# Fitting a nanobody to the thioesterase YigI

A histidine, its ring able both to pack and to hydrogen-bond, sits in a loop at one side of the binding site on YigI, a medium/long-chain acyl-CoA thioesterase. The rest of the site mixes polar and hydrophobic side chains on strands and loops.

Target sequence: MVPMHKAQDPHFVERVRASFARQPAMVLIGASMPVVEAGYTEIHLPHKPHITQQHGYIHGGVVGMIADSAAGYAASTLTAHETGVLTVEYKLNLLAPAEGQLLIAEGSVVRYGRTLIVTRAEVLAVKHGKKTLCALMQQTIMAVHGKKEKAPQDPLEERQTWNIRA

Starting nanobody: QVQLVETGGGLVQAGGSLRLSCAASGNIYRILMMGWYRQAPGKQRELVAAIFESGVINYADSVQGRFTISRDNAKNAVYLQMNSLTPEDTAVYFCNALIILKGHPRDVFEYWGQGTQVTVSS

Backbone model:
């Protein structure tokens, strides 16, 4: 029995997936988000040379990118459709080399408050069928509650509106 | 259990083509990655191509533009179309997969095929 978070927006899966699909940074590094649940997400990142540091491990900054987005989108799954999320701060601990075929960033909500949401991300390196915790993040997110959003009047403006960091 | 069965290897002249197939069967819930590694005599096993659950594809630099990986999700199968083959492509090719088993949703398991020989003559 897992702790139950309840989504306020019945269409949160579509909303969160659309937001992820518009994030150019995730496209650049080759990340995907195959799991989106109320209060929980997974971002998967295949190992590839253009995102590694000098010894062939995935760069710690890239590990941070997927942790940040997984935790942020986990929060976003619980917000109302007109409420955005903004990252206030996070702490990242790099615990082991990011090696193997795949990283999985598991983002989860620790506490959902009206103004502040506390989240966590665990990044698991998958090597030879074994998952190793290679990073841990705690993240503080501010909920930005809805005012009526101005309708987009420019296709470029619409694509850039609410590119909310996870 | 899961089995990976490879087919399609053999002998071909330089400049020729081959298509490798690999089908996964067994107690499969999700396939996170399927792909191909190869090992030439005296060398280490190296990635050739991998396709991930999302559709993201990785190729080794040495095969980019010549090889194409594809999949059939209904058959849990992956295919490697190898064009413009050179003797340097001669190796045993192994199918590889990262799989989540039914009943074990939090565990990732790695499986390998038995390997299929590809030999490219000049």
């Amino acid at each position: 029995m897992v702790p139950m978070h309840k989504a306020q927006d019945p269409h949160f899966v579509e909303r969160v997936r659309a937001s992820f699909a518009r994030q150019p940074a995730m496209v650049l590094i080759g990340a995907s988000m195959p799991v989106v649940e109320a209060g929980y997400t997974e971002i998967h990142l295949p190992h590839k040379p253009h995102i590694t540091q000098q010894h062939g491990y995935i760069h710690g900054g890239v590990v941070g990118m997927i942790a940040d987005s997984a935790a942020g989108y986990a929060a976003s799954t619980l917000t109302a459709h007109e409420t955005g999320v903004l990252t206030v701060e996070y702490k990242l601990n790099l615990l082991a080399p990011a090696e193997g075929q795949l990283l999985i960033a598991e983002g989860s909500v620790v506490r959902y408050g009206r103004t502040l949401i506390v989240t966590r991300a665990e990044v698991l390196a998958v090597k030879h069928g074994k998952k190793t915790l290679c990073a841990l993040m705690q993240q503080t997110i501010m909920a930005v509650h809805g005012k009526k959003e101005k309708a987009p009047q420019d296709p470029l403006e619409e694509r850039q509106t609410w590119n909310i960091r996870a | 259990q899961v089995q990976l069965v490879e087919t399609g290897g053999g002998l071909v002249q330089a400049g020729g083509s081959l298509r490798l197939s690999c089908a996964a069967s067994g107690n499969i819930y999700r396939i996170l990655m399927m792909g191909w590694y190869r090992q030439a005599p005296g060398k280490q096993r190296e990635l050739v191509a991998a396709i991930f659950e999302s559709g993201v594809i990785n190729y080794a630099d040495s095969v980019q533009g010549r090889f194409t990986i594809s999949r059939d999700n209904a058959k849990n199968a992956v295919y490697l179309q190898m064009n413009s083959l050179t003797p340097e492509d001669t190796a045993v090719y192994f199918c590889n997969a990262l799989i989540i088993l039914k009943g074990h949703p939090r565990d990732v398991f790695e499986y390998w095929g038995q390997g299929t020989q590809v030999t490219v003559s000049s």

Numbering runs sequentially along each chain and follows no antibody scheme. All structures and outcomes here are computed, and none has been confirmed by experiment.

At the start, the nanobody's CDR3 loop meets that histidine, His128, along with the target's Gln101, Val126 and Lys131. CDR2 lies against the target's Pro46, His47 and Leu102, and CDR1 also touches Leu102. Each trial makes swaps in the nanobody and is compared with the working design, the best so far.

## Trial 1

Swap glutamate 53 to glycine and isoleucine 99 to valine, and what you get is a predicted improvement in binding. In CDR2, Glu53 only grazes the target's Pro34 and His44, and glycine makes no lasting contact. Position 99, in CDR3, makes none either way. Elsewhere, the binder's Met33 settles against the target's Gln101, while its Leu32 leaves Leu102. The gain may be indirect, and both swaps enter the working design.

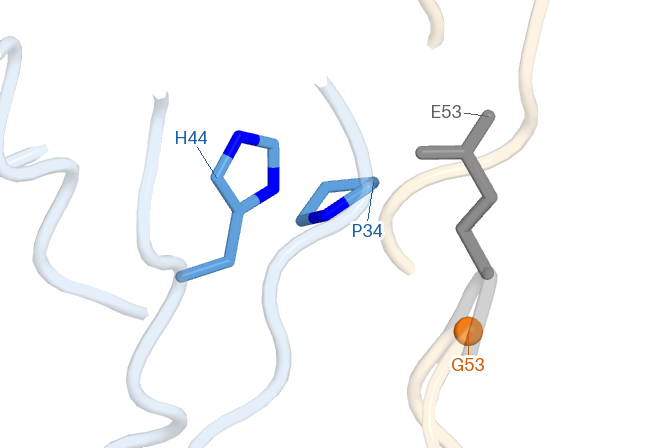
Glutamate 53 to glycine near the target's Pro34 and His44, with the old side chain gray, the new residue orange and target residues blue. Dashes in these pictures mark polar contacts in a single prediction; a bond that most other predictions lack is treated as absent in the text.

## Trial 2

Once leucine 98 is changed to valine and arginine 106 to glycine, the predicted interaction weakens sharply. In CDR3, Leu98 rests on the target's Gln101 and His128, and the backbone of Arg106 hydrogen-bonds to its Lys131. The variant cannot be placed reliably. Valine may fall short of its partners, and glycine may loosen the loop.

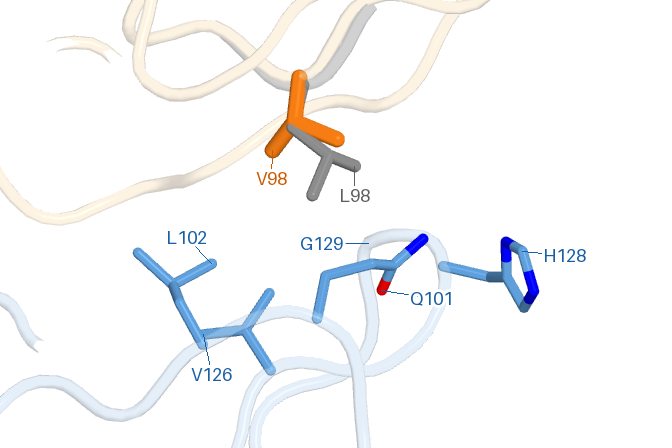
Leucine 98 to valine, overlaid on the earlier pose by the target's Gln101, Val126 and His128.

## Trial 3

Following serine 54 to histidine, valine 108 to alanine and glutamate 110 to phenylalanine, predicted affinity falls steeply. Ser54, in CDR2, only brushes the target. In CDR3, however, Val108 lies against the target's Val126 and Lys131, and Glu110 hydrogen-bonds to its His128. No dependable pose emerges, plausibly because alanine offers less packing surface and phenylalanine cannot make that bond.

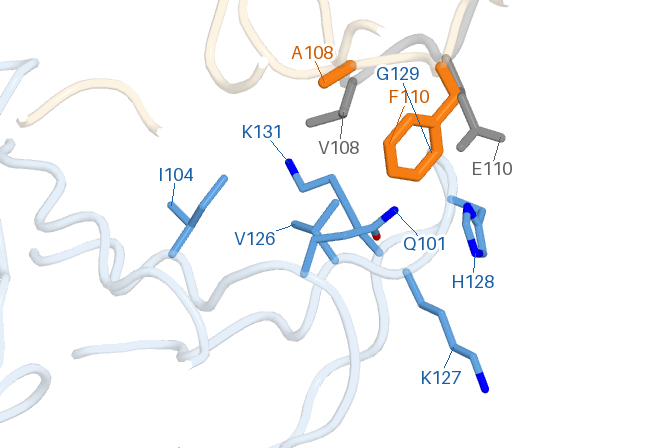
Glutamate 110 to phenylalanine and valine 108 to alanine, overlaid on the earlier pose by the target's Val126, His128 and Lys131.

## Trial 4

Bearing arginine 30 to phenylalanine, valine 56 to tyrosine and arginine 106 to methionine, the binder is predicted to bind far less strongly. Arg30, in CDR1, skims the target's Pro34 and Val35, while Val56, in CDR2, fits against its Gly30 and Pro46. The variant's position is uncertain. Tyrosine may be too bulky there, but the loss of two arginines could matter as much.

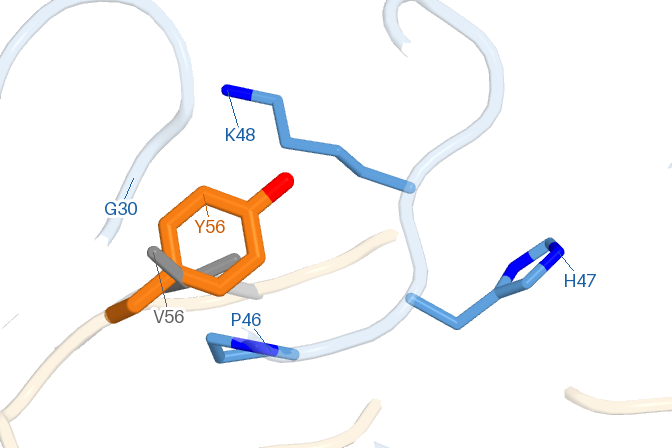
Valine 56 to tyrosine near the target's Gly30 and Pro46.

## Trial 5

The variant with histidine 104 to arginine and glutamate 110 to aspartate is predicted to perform about on par with the working design. Position 104, in CDR3, holds no steady contact with either side chain. The shorter Asp110 loses the hydrogen bond to the target's His128 but keeps its charge and its packing on the ring, which apparently suffices. Neither swap is kept.

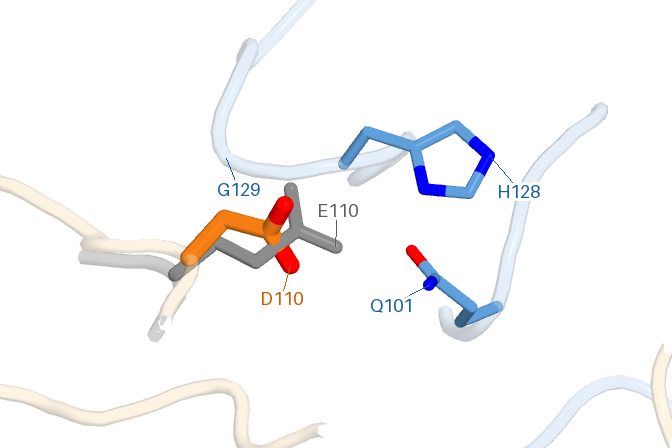
Glutamate 110 to aspartate beside the target's His128.

## Trial 6

Introduce leucine 98 to serine and glutamate 110 to serine, and the result is a large predicted decline in binding. Both original side chains lean on the target's His128, and Leu98 also covers its Gln101. The complex can no longer be modelled with confidence. Two small, polar serines probably leave too little surface against the histidine.

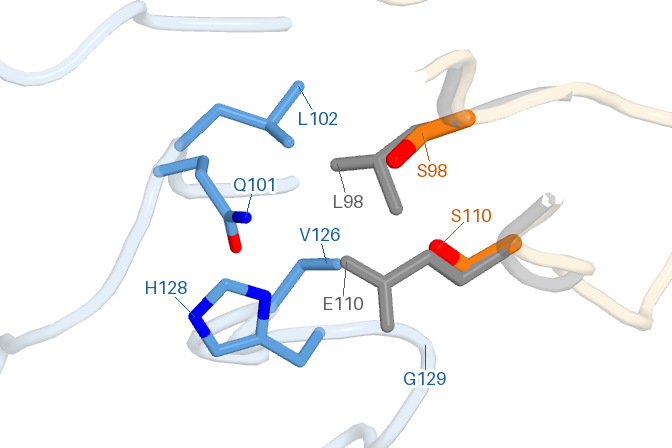
Leucine 98 and glutamate 110 to serine, overlaid on the earlier pose by the target's Gln101 and His128.

## Trial 7

With methionine 33 changed to arginine and glycine 53 to glutamate, the modelled interaction becomes much weaker. Met33, in CDR1, sits against the target's Gln101, whereas Gly53 has no stable partner. The variant finds no clear docking position. Because the starting design accommodates Glu53, suspicion falls on Arg33, which may put a charge where neutral packing fits better.

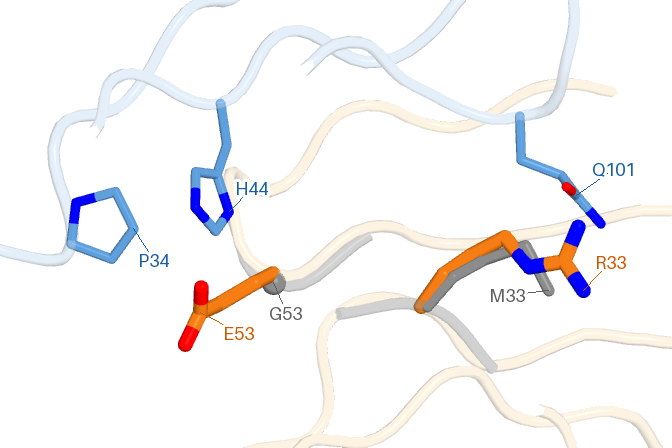
Methionine 33 to arginine and glycine 53 to glutamate, overlaid on the earlier pose by the target's Pro34, His44 and Gln101.

## Trial 8

After isoleucine 100 to lysine and glutamate 110 to aspartate, predicted affinity increases. Ile100, in CDR3, has no steady partner, but lysine's long, positive side chain forms a salt bridge with the target's Glu42. Asp110 again rests on the target's His128 without a hydrogen bond. The binder's Leu32 and Phe52 also gain packing on the target's His44 and Leu102, respectively.

Since Asp110 brought no evident gain in trial 5, the salt bridge is the likelier cause, though lysine is not tested alone. Both swaps join the working design.

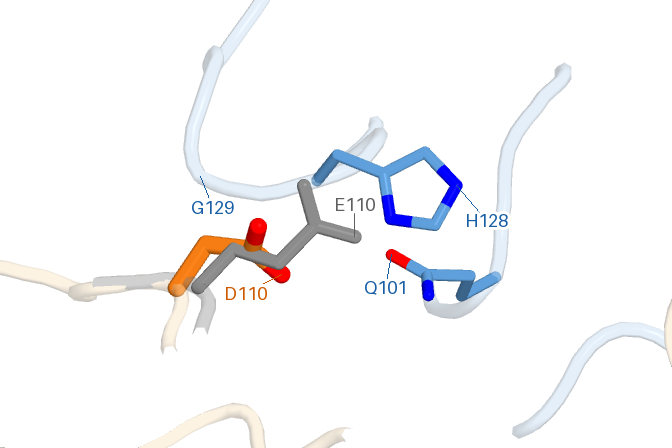
Glutamate 110 to aspartate among the target's Gln101, His128 and Gly129.

## Trial 9

Carrying methionine 33 to tyrosine and histidine 104 to serine, the binder is expected to bind less strongly. Tyrosine lies against the target's Gln101 as methionine does, and position 104 still has no lasting contact. The contacts do not explain the decline.

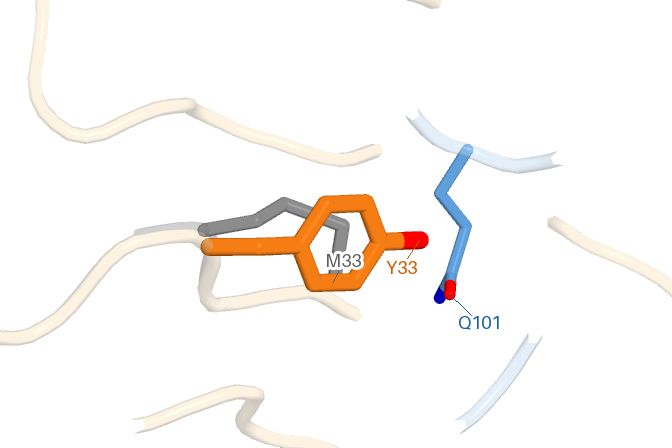
Methionine 33 to tyrosine beside the target's Gln101.

## Trial 10

The variant with leucine 98 to isoleucine and histidine 104 to serine performs far worse than the working design in the prediction. Isoleucine, branched closer to the backbone, keeps the target's Gln101 but trades His128 for Val126. The binder's Asp110 picks up the target's Gly129, and Ser104 remains unengaged. Losing cover on His128 may contribute, though the change seems modest for so large a drop.

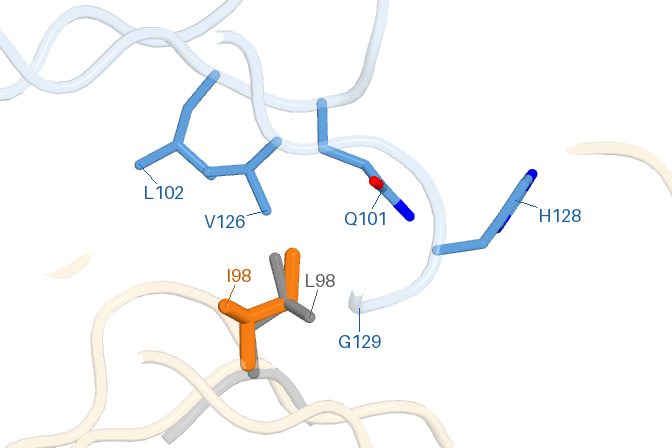
Leucine 98 to isoleucine among the target's Gln101, Val126 and His128.

## Trial 11

Swap arginine 30 to glutamate and arginine 106 to threonine, and predicted binding drops steeply. In the working design, Arg30 now packs against the target's Pro34 and hydrogen-bonds to its backbone. Arg106 forms a salt bridge with the target's Glu37 and rests on Tyr40, besides its backbone bond to Lys131.

The variant has no trustworthy pose. Glutamate cannot donate a hydrogen bond as arginine does, and threonine lacks arginine's reach and charge, so either swap could be responsible.

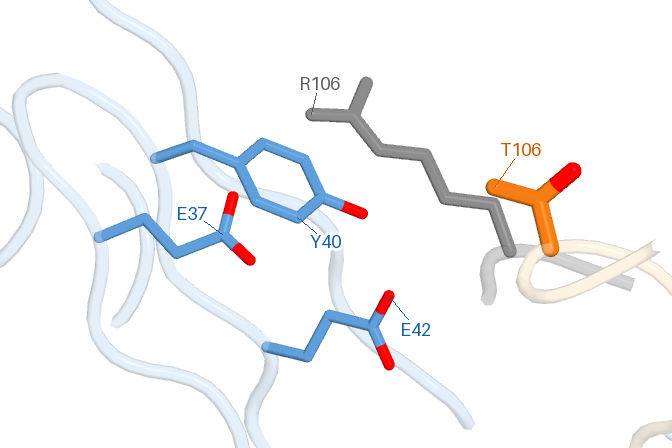
Arginine 106 to threonine near the target's Glu37, Tyr40 and Glu42.

## Trial 12

Once methionine 33 is changed to tyrosine, isoleucine 57 to threonine and leucine 98 to isoleucine, the predicted interaction strengthens. Tyr33 keeps the contact with the target's Gln101, and Ile98 now spans Gln101, Val126 and His128. In CDR2, where Ile57 has no steady contact, the backbone of Thr57 hydrogen-bonds to the target's Lys48. The binder's Asn58 also bonds to Lys48 and its Arg106 to Tyr40, while its Leu32 slips off His44.

Tyr33 and Ile98 each fared poorly alongside Ser104, so their value seems to depend on context. Thr57 may help by repositioning CDR2, but no swap is isolated. All three are carried forward.

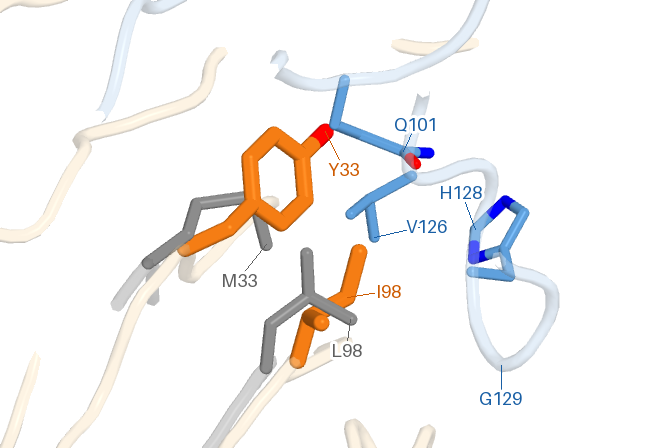
Leucine 98 to isoleucine and methionine 33 to tyrosine by the target's Gln101, Val126 and His128.

## Trial 13

Following arginine 106 to threonine and valine 108 to histidine, computed affinity decreases greatly. Arg106 both packs against and hydrogen-bonds to the target's Tyr40, and Val108 nestles among its Val126, Gly129 and Lys131. The variant's placement is unreliable. Threonine is probably too short for Tyr40, and a polar ring may fit poorly in valine's niche.

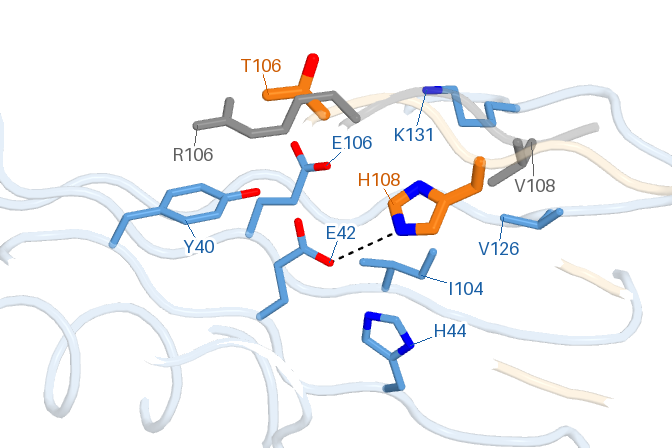
Valine 108 to histidine and arginine 106 to threonine near the target's Tyr40, Val126 and Lys131.

## Trial 14

Bearing tyrosine 33 to arginine and histidine 104 to arginine, the binder is predicted to bind much less strongly. Tyr33 lies on the target's Gln101, while His104 has no steady partner. No convincing pose results. Arg104 was tolerated in trial 5 and Arg33 also accompanied the drop in trial 7, which points to position 33.

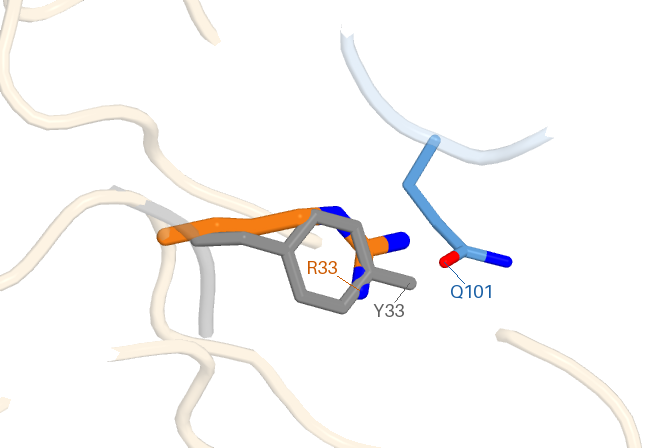
Tyrosine 33 to arginine beside the target's Gln101.

## Trial 15

The variant with leucine 32 to phenylalanine, threonine 57 to serine and asparagine 96 to glutamine is predicted to perform far worse than the working design. Leu32, in CDR1, lightly touches the target's His44, Leu102 and Ile104, and Asn96, in CDR3, grazes its His128. The variant cannot be docked with confidence. Serine could in principle keep Thr57's backbone bond to the target's Lys48, so crowding by the larger side chains is one possible cause.

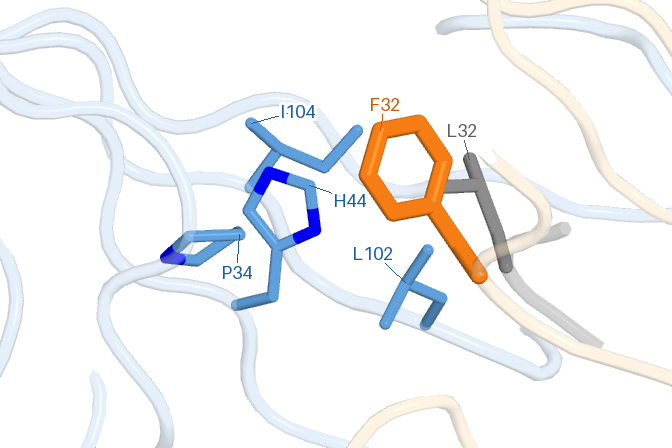
Leucine 32 to phenylalanine near the target's His44, Leu102 and Ile104.

## Trial 16

Introduce leucine 32 to tyrosine, asparagine 96 to glycine and arginine 106 to isoleucine, and what you get is a large predicted loss of binding. Again the pose is unresolved. Isoleucine cannot supply arginine's side-chain hydrogen bond to the target's Tyr40. A ring at position 32 may also crowd the interface, and Gly96 may make CDR3 too flexible.

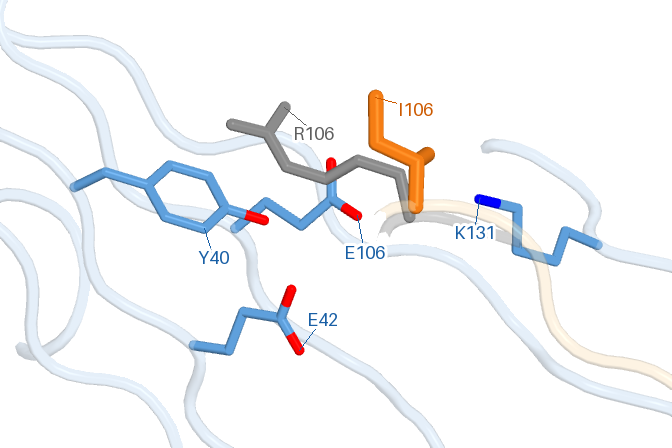
Arginine 106 to isoleucine, overlaid on the earlier pose by the target's Tyr40 and Lys131.

## Trial 17

With glycine 53 changed to glutamate and histidine 104 to serine, the predicted interaction persists essentially unaltered. Glu53 again just brushes the target's Pro34 and His44, and Ser104 makes no lasting contact. Glycine therefore seems dispensable here, and Ser104 is not always costly, which cautions against blaming it alone for trials 9 and 10. Neither swap is kept.

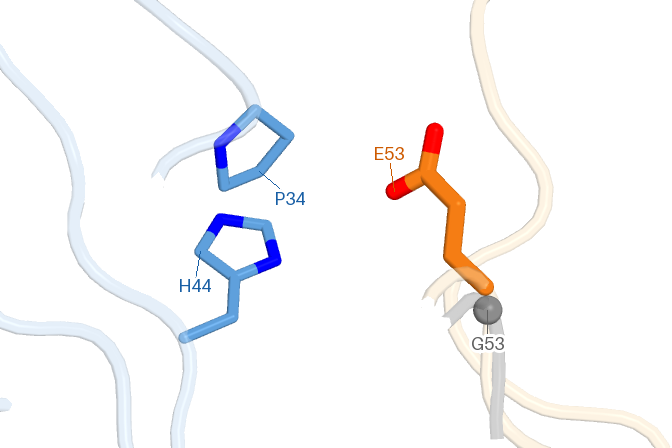
Glycine 53 to glutamate near the target's Pro34 and His44.

## What the target favors

The best design comes from trial 12. It has a confidently modelled interface and is predicted to bind far better than the starting nanobody. It carries Tyr33, Gly53, Thr57, Ile98, Val99, Lys100 and Asp110.

Final nanobody: QVQLVETGGGLVQAGGSLRLSCAASGNIYRILYMGWYRQAPGKQRELVAAIFGSGVTNYADSVQGRFTISRDNAKNAVYLQMNSLTPEDTAVYFCNAIVKLKGHPRDVFDYWGQGTQVTVSS

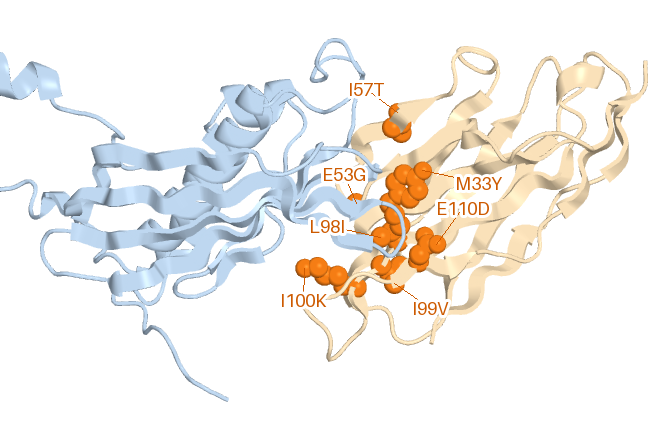
The final complex, with the target pale blue, the binder pale orange and side chains that differ from the start as orange spheres.

The predictions favor close, uncharged packing around the target's Gln101, Val126 and His128, supplied by the binder's Tyr33, Ile98 and Val108. They also favor an acidic side chain at position 110, where aspartate hydrogen-bonds to His128 in the final model. The nanobody's framework contributes too, with Tyr37 bonding to Gln101 and Trp112 resting on His128.

Long, positive side chains suit the neighboring surface: the binder's Lys100 pairs with the target's Glu42, Arg106 with Tyr40, and Arg30 with the backbone of Pro34. In CDR2, hydrophobic Phe52 and Val56 cover the target's Pro46, while the Thr57 backbone and polar Asn58 bond to its Lys48.

The predictions disfavor replacing the binder's Arg106, Arg30 or Val108, placing arginine at 33, adding aromatic bulk at 32 or 56, shrinking 98, and removing the acid at 110. Each warning comes from combined swaps, and is best supported for Arg106 and for arginine at 33.